The target is a TerB family tellurite resistance protein from Myxococcota: MQVRAVSSSDIELDAREWLVLAGLVRVMMHADGKVSVREHGLVGRLATRLGPALWTNLALAEIRLPDEAAVRSAAARVERPEARGLIRAVAEEVASADGIDDSERALLDWLDALWRE

The starting design is a 94-residue minibinder: SYKERLRRFIERWASEYFRALGRDPARAQEIARRIIDDILEVLKDAGPDEIYEVLRRLYEFAKGNPDGYGSIFGPLFYPPDNEDEFDRFLRALR

In silico complex, binder last:
Amino acid sequence: MQVRAVSSSDIELDAREWLVLAGLVRVMMHADGKVSVREHGLVGRLATRLGPALWTNLALAEIRLPDEAAVRSAAARVERPEARGLIRAVAEEVASADGIDDSERALLDWLDALWRE
Amino acid sequence: SYKERLRRFIERWASEYFRALGRDPARAQEIARRIIDDILEVLKDAGPDEIYEVLRRLYEFAKGNPDGYGSIFGPLFYPPDNEDEFDRFLRALR
């Protein structure tokens, strides 16, 4: 079982870490530039915990990390254990919202292998 | 200058919107100032083209979801009476 991440008030992400978090959220939601009403509710709850910067980073990640390959490459540059923990926990929370599908599971497994501690 | 012009426009926009609704425009300015400062911190290394694209996406989201997303960004991005003016301003900032 993955260790629960601390709240965003205890961990401040830098710009690159924020973009990776946002990029993973977009990939896990299967976002294609449109966000459903259900997905808005999920993102709204995350933004309450993580701060309004989440919305800005989601928009920026659509530009700078436009596909999963870009997200995976950016994730490989995240080195701080606290950032990795928070990002992993958020990615799993988003993937779990409607039940984890095969592609989401594969990405989480890949992250676990990438960030093996 | 670019970011300061954006900041002043958005603060005026929020103030005028709240005034039109019969609400306290000074409160709207405080909320909009905090929100735009947070956005510009995220975008501190972005050029005008990226800033334009991000603001357009945030604007469209607020326009499409006034009860949820708009409650966070409402004073900043609630659809103006003149949508063309907002779009022209953002393009002029580029």
């Amino acid at each position: 079982m993955q260790v629960r991440a601390v709240s965003s008030s205890d961990i401040e992400l830098d710009a690159r870490e924020w973009l990776v978090l946002a990029g993973l959220v977009r990939v896990m939601m299967h976002a294609d530039g449109k966000v459903s009403v259900r997905e808005h509710g999920l993102v709204g709850r995350l933004a309450t915990r993580l701060g309004p910067a989440l919305w800005t980073n989601l928009a920026l990640a659509e530009i700078r990390l436009p596909d999963e390959a870009a997200v995976r490459s950016a994730a490989a540059r995240v080195e701080r254990p606290e950032a990795r923990g928070l990002i992993r926990a958020v990615a799993e929370e988003v993937a779990s919202a409607d039940g984890i599908d095969d592609s989401e599971r594969a990405l989480l497994d890949w992250l676990d292998a990438l960030w093996r501690e | 200058s670019y970011k300061e012009r954006l900041r002043r426009f958005i603060e005026r926009w929020a103030s005028e919107y709240f005034r039109a609704l019969g609400r306290d425009p000074a409160r709207a300015q405080e909320i909009a100032r905090r929100i735009i400062d947070d956005i510009l911190e995220v975008l501190k290394d972005a050029g005008p083209d990226e800033i334009y694209e991000v603001l357009r996406r945030l604007y469209e989201f607020a326009k499409g979801n006034p009860d949820g997303y708009g409650s966070i960004f409402g004073p900043l991005f609630y659809p103006p009476d003149n949508e063309d003016e907002f779009d022209r301003f953002l393009r002029a900032l580029r």

The site is largely helical. Binder helices 2, 3 and 4 cover a mostly nonpolar patch formed by target Trp55, Thr56, Ala59, Leu60 and Ile63. Binder Glu50 and Arg57 form salt bridges with target Arg64 and Glu62, respectively, while binder Phe61 and Asn65 meet target His40.

All structures and changes in binding described here are predictions, not measurements. Each mutant is built on the best design so far, called the incumbent, and residues belong to the binder unless assigned to the target.

## Mutant 1: Positions 72 and 73

With Ile72→Val and Phe73→Leu, the complex is predicted to be about as stable as before. In helix 4, leucine takes over the phenylalanine's contact with target Trp55, and valine gives up only glancing contacts with target Pro52 and Trp55. Neither mutation is kept.

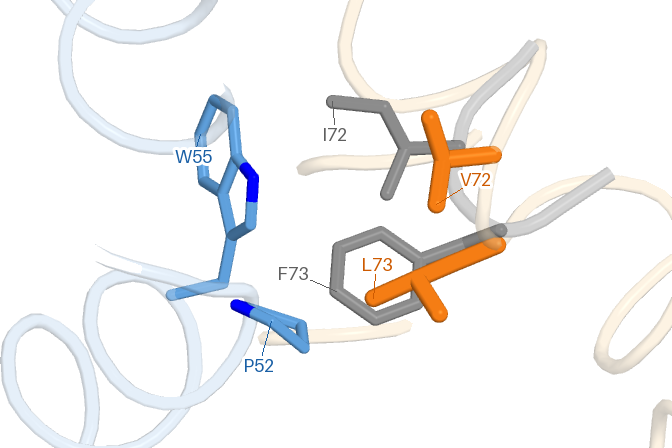
Ile72→Val and Phe73→Leu beside target Pro52 and Trp55, with old side chains gray, new ones orange and target residues blue. Each close-up shows one of several predicted models, with close polar atoms joined by dashes; the text goes by what most predictions agree on, which may be fewer bonds.

## Mutant 2: Position 58

Leu58→Trp brings a loss in predicted affinity. This helix 3 residue still lies against target Trp55, and now also contacts and hydrogen-bonds to target Thr56. Tyr69 reaches target Pro52, but Phe73 leaves target Trp55, suggesting that the large ring disturbs neighboring packing. Leucine stays.

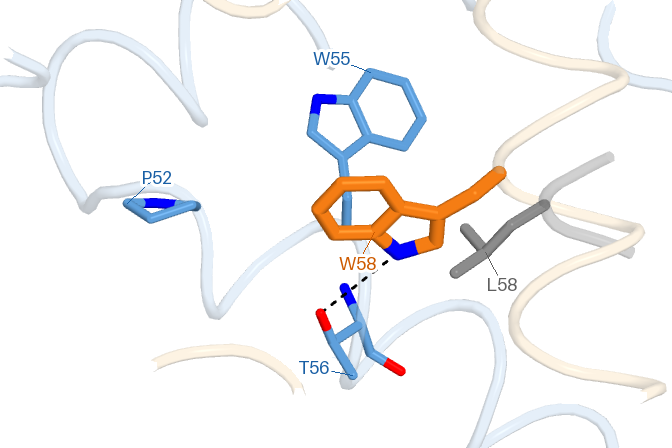
Leu58→Trp with target Pro52, Trp55 and Thr56.

## Mutant 3: Position 46

Set against the incumbent, Ala46→Pro is far inferior in modelled binding and is discarded. This loop residue loses its light contact with target Arg64, and the binder shifts: Val42 and Leu43 leave target Thr56 for other partners, and Val54 leaves target Ala59. Proline's restricted backbone may distort the connection between helices 2 and 3.

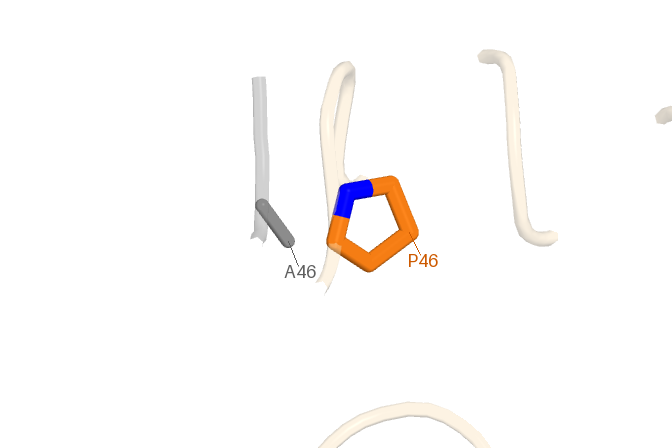
Ala46→Pro, with the old binder laid onto the new pose.

## Mutant 4: Positions 54 and 57

Placed in the incumbent, Val54→Ile and Arg57→Ile shift predicted binding unfavorably. In helix 3, Ile54 keeps target Ala59 and Leu60 and adds target Ile63. Ile57 preserves the arginine's packing but cannot form its salt bridge to target Glu62. Crowding or the lost charge could be responsible, but the pair does not separate these effects. Both are dropped.

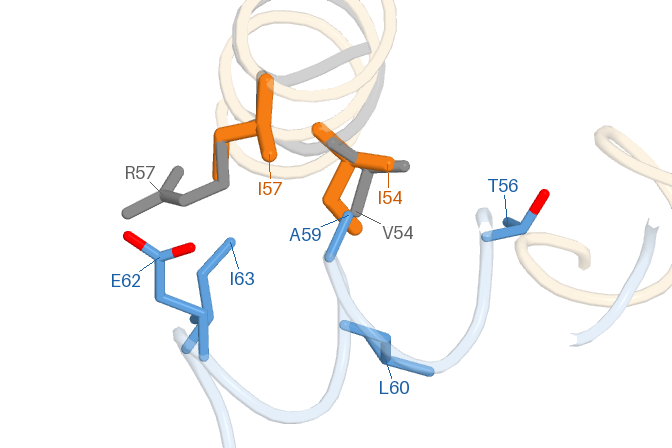
Val54→Ile and Arg57→Ile with target Ala59, Leu60, Glu62 and Ile63.

## Mutant 5: Position 50

If the binder acquires Glu50→Tyr, the complex is expected to be far less stable. A bulky neutral ring replaces the helix 3 carboxylate that pairs with target Arg64. Losing that salt bridge is a plausible cause, although the mutant cannot be placed reliably on the target. Glutamate stays.

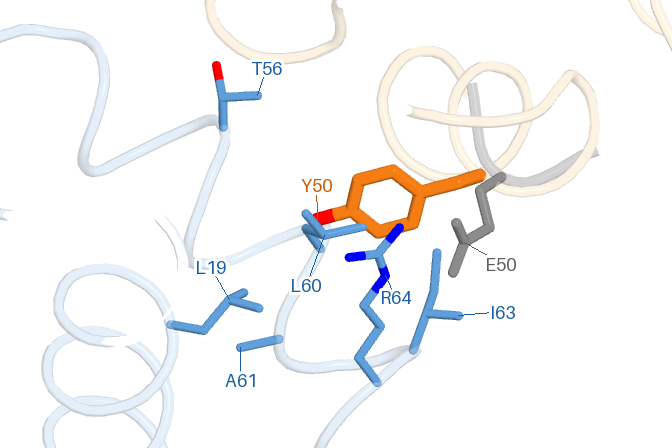
Glu50→Tyr laid onto the earlier design's pose, near target Leu60, Ile63 and Arg64.

## Mutant 6: Positions 46 and 53

Ala46→Ser and Glu53→Gln together give a gain in computed affinity. Ser46 grazes target Leu60 and Arg64, while Gln53 in helix 3 rests on target Ile63 as glutamate did. Glu50 picks up target Leu60, and Phe61 leaves target His40. A small polar residue may suit the loop, and a neutral amide may sit more easily against a nonpolar surface, but neither can be credited alone. This mutant becomes the incumbent.

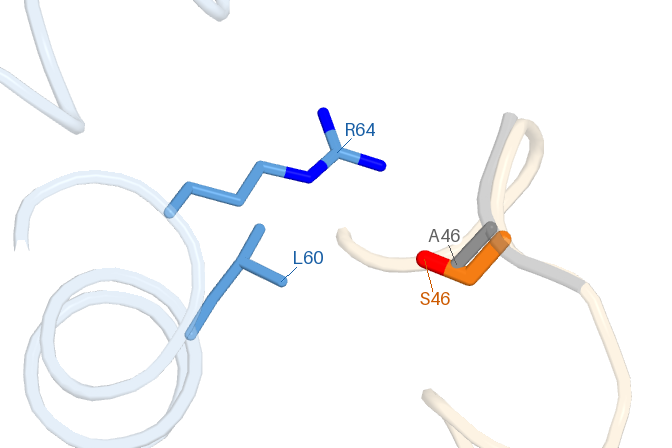
Ala46→Ser with target Leu60 and Arg64.

## Mutant 7: Position 46

The Ser46→Leu mutant is predicted to bind far more weakly than the incumbent. Leucine settles against target Leu60, but Leu43 and Glu50 both lose that residue, and Leu43 also loses target Thr56. The larger side chain appears to displace its neighbors, and serine is retained.

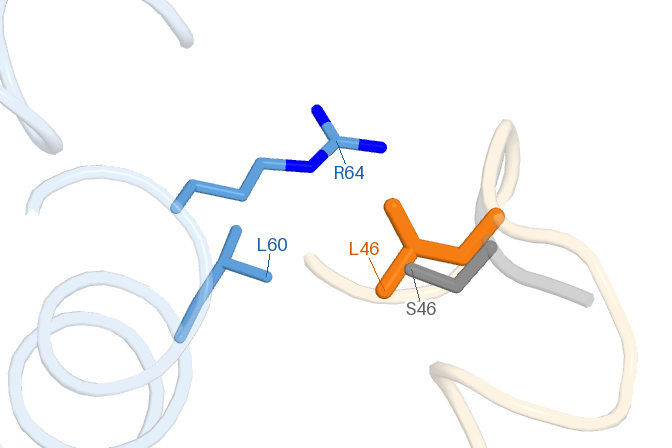
Ser46→Leu with target Leu60 and Arg64.

## Mutant 8: Position 58

Introducing Leu58→Tyr weakens modelled binding. Tyrosine keeps target Trp55 and reaches target Thr56, hydrogen-bonding to its side chain and backbone. As with tryptophan, added hydrogen bonding apparently fails to repay the cost of fitting an aromatic ring here. Leucine again stays.

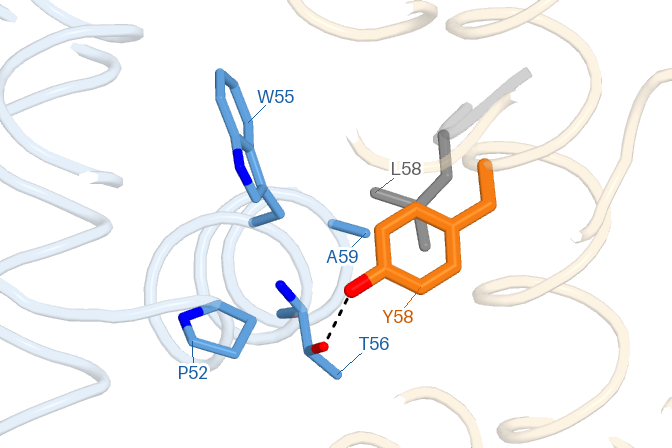
Leu58→Tyr with target Pro52, Trp55, Thr56 and Ala59.

## Mutant 9: Position 57

With Arg57→Leu, the predicted stability of the complex is essentially unchanged. Leucine loses the salt bridge but still lies against target Ala59 and Glu62, and adds target Ile63. Nonpolar packing, perhaps helped by a new hydrogen bond from the Phe61 backbone to target His40, seems to compensate. The incumbent keeps arginine.

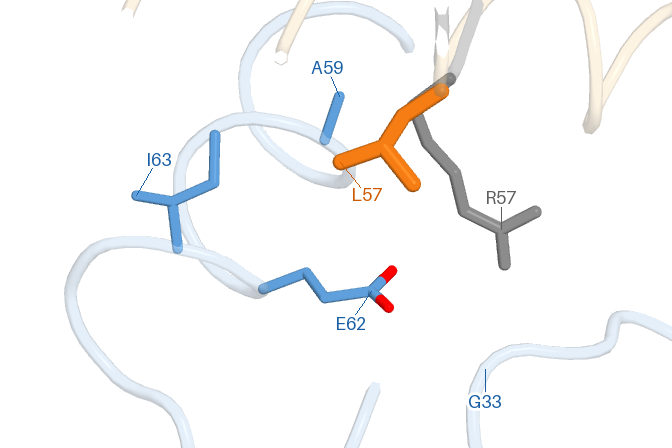
Arg57→Leu with target Gly33, Ala59, Glu62 and Ile63.

## Mutant 10: Position 54

Val54→Ala causes a large loss in computed affinity and is rejected. Valine covers target Ala59 and Leu60 in the middle of the patch, where alanine's lone methyl group would probably leave a gap. No dependable model of the mutant complex is available to confirm this.

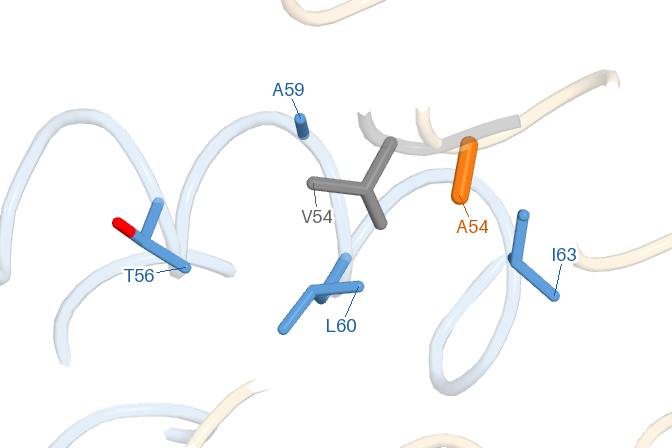
Val54→Ala with target Thr56, Ala59, Leu60 and Ile63.

## Mutant 11: Position 73

Compared with the incumbent, Phe73→Met is superior in predicted binding. Phe73 has no persistent target contact in this background, and neither does methionine, so the contacts do not explain the gain. The mutant becomes the incumbent.

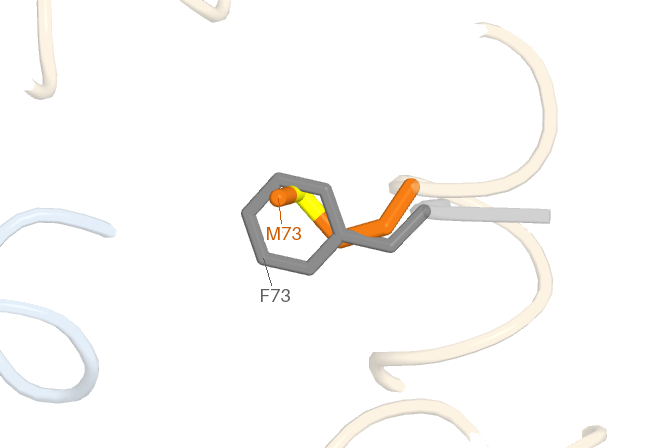
Phe73→Met in close-up.

## Mutant 12: Position 42

Placing Val42→Leu in the incumbent leaves modelled binding about where it was. The longer side chain in helix 2 keeps target Thr56 and extends to target Ala53. There seems to be room here, but little reward for filling it. Valine stays.

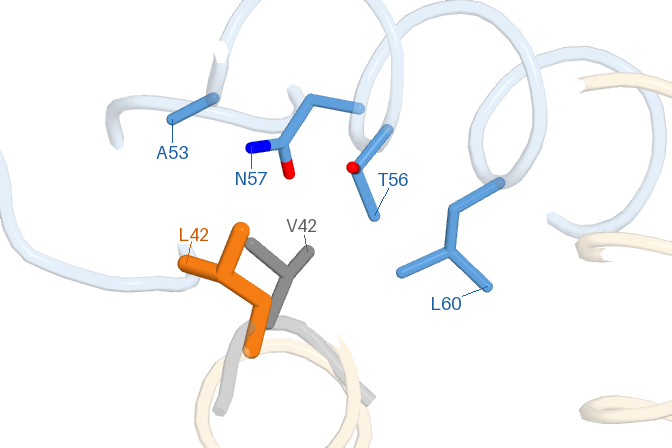
Val42→Leu with target Ala53, Thr56, Asn57 and Leu60.

## Mutant 13: Position 70

If the binder takes on Gly70→Ser, the complex is expected to be less stable. Neither residue holds a lasting contact with the target, so the interface offers no direct explanation. Helix 4 may lack room for a side chain here. Glycine is kept.

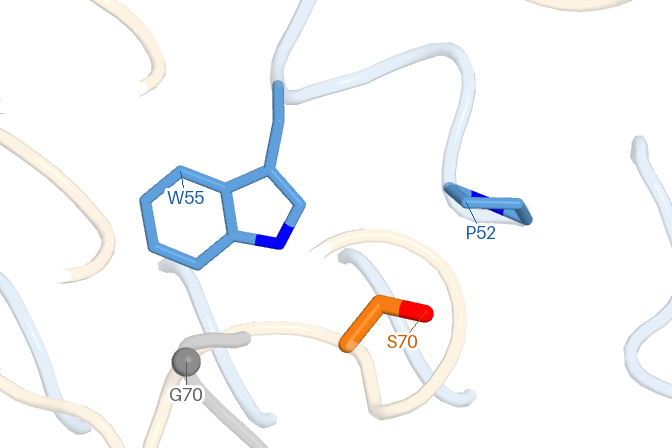
Gly70→Ser near target Pro52 and Trp55, with the old binder laid onto the new pose.

## Mutant 14: Position 65

Asn65→Met lowers predicted affinity. From its loop, methionine keeps target His40 and adds target Trp55. However, Arg57 loses a hydrogen bond that the incumbent makes to the backbone of target Gly33, and Phe61 parts from target Leu58. These losses may outweigh the added packing, and asparagine stays.

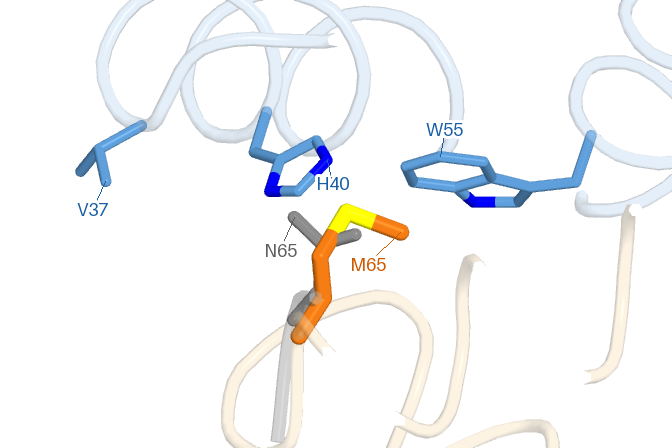
Asn65→Met with target Val37, His40 and Trp55.

## Mutant 15: Position 46

Against the incumbent, Ser46→Pro proves far inferior in computed binding. Ser46 now hydrogen-bonds to target Arg64, whereas proline makes no lasting contact. Val42 and Leu43 again leave target Thr56, as with Ala46→Pro, which suggests a backbone effect beyond the missing hydroxyl. Serine is retained.

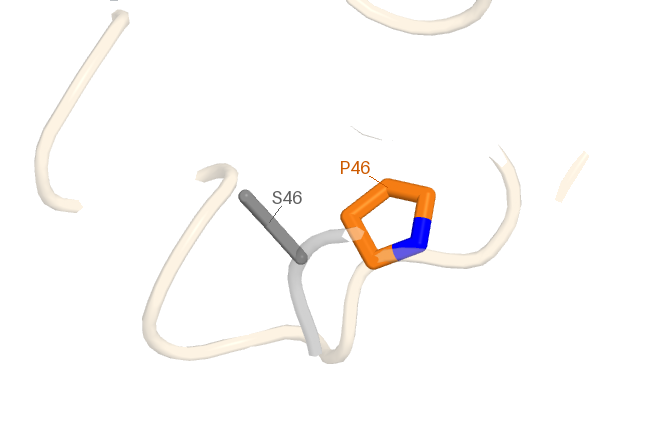
Ser46→Pro, with the old binder laid onto the new pose.

## Mutant 16: Positions 39 and 57

Together, Ile39→Val and Arg57→Ala shift predicted binding unfavorably. Position 39 in helix 2 only brushes target Thr56 with either residue. Ala57 gives up target Gly33 and Glu62 and scarcely reaches target Ala59. Shortening the arginine is the likelier cause, though it is not tested alone. Neither mutation is kept.

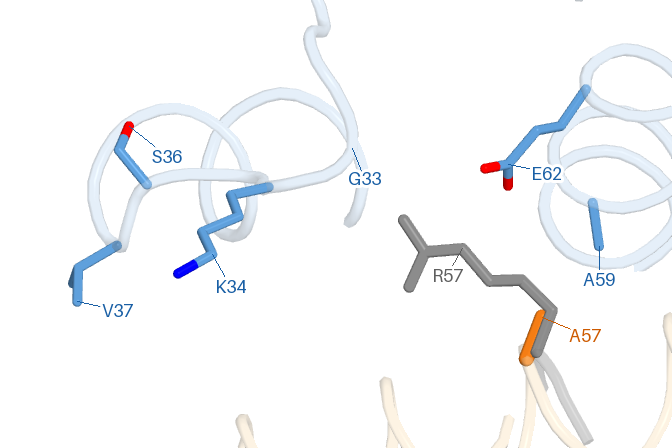
Arg57→Ala with target Gly33, Ala59 and Glu62.

## The resulting design

The best design carries Ala46→Ser, Glu53→Gln and Phe73→Met, and is predicted to bind far better than the start: SYKERLRRFIERWASEYFRALGRDPARAQEIARRIIDDILEVLKDSGPDEIYQVLRRLYEFAKGNPDGYGSIMGPLFYPPDNEDEFDRFLRALR

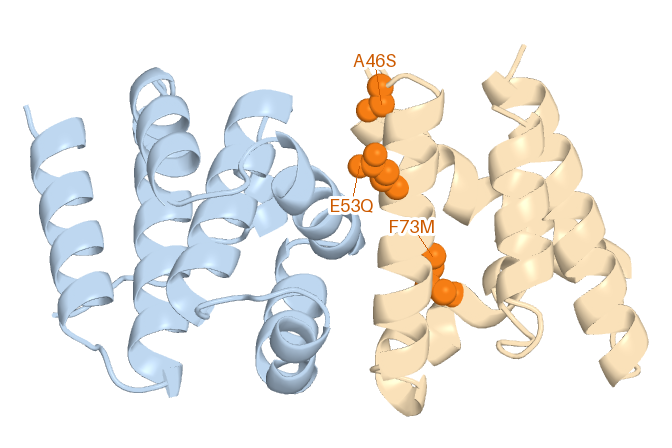
The final complex, with the target pale blue, the binder pale orange and the changed side chains as orange spheres.

The predictions favor a closely fitted nonpolar core: Val42 and Leu43 on target Thr56, Val54 on target Ala59 and Leu60, and the binder's Leu58, Phe61 and Tyr69 around target Trp55. Position 54 appears to need valine's bulk, position 58 prefers leucine to large aromatics, and position 42 accepts valine or leucine.

At the rim, they favor a small residue at 46 and glutamate at 50 facing target Arg64, with Gln53 on target Ile63 and Asn65 by target His40. Position 57 can reach target Ala59 and Glu62 with either arginine or leucine. Away from direct contact, Gly70 and Met73 are preferred.

The models disfavor proline or leucine at 46, tyrosine at 50, alanine at 54, tryptophan or tyrosine at 58, methionine at 65 and serine at 70. On this surface, added contacts alone do not ensure stronger predicted binding, especially when they displace existing ones.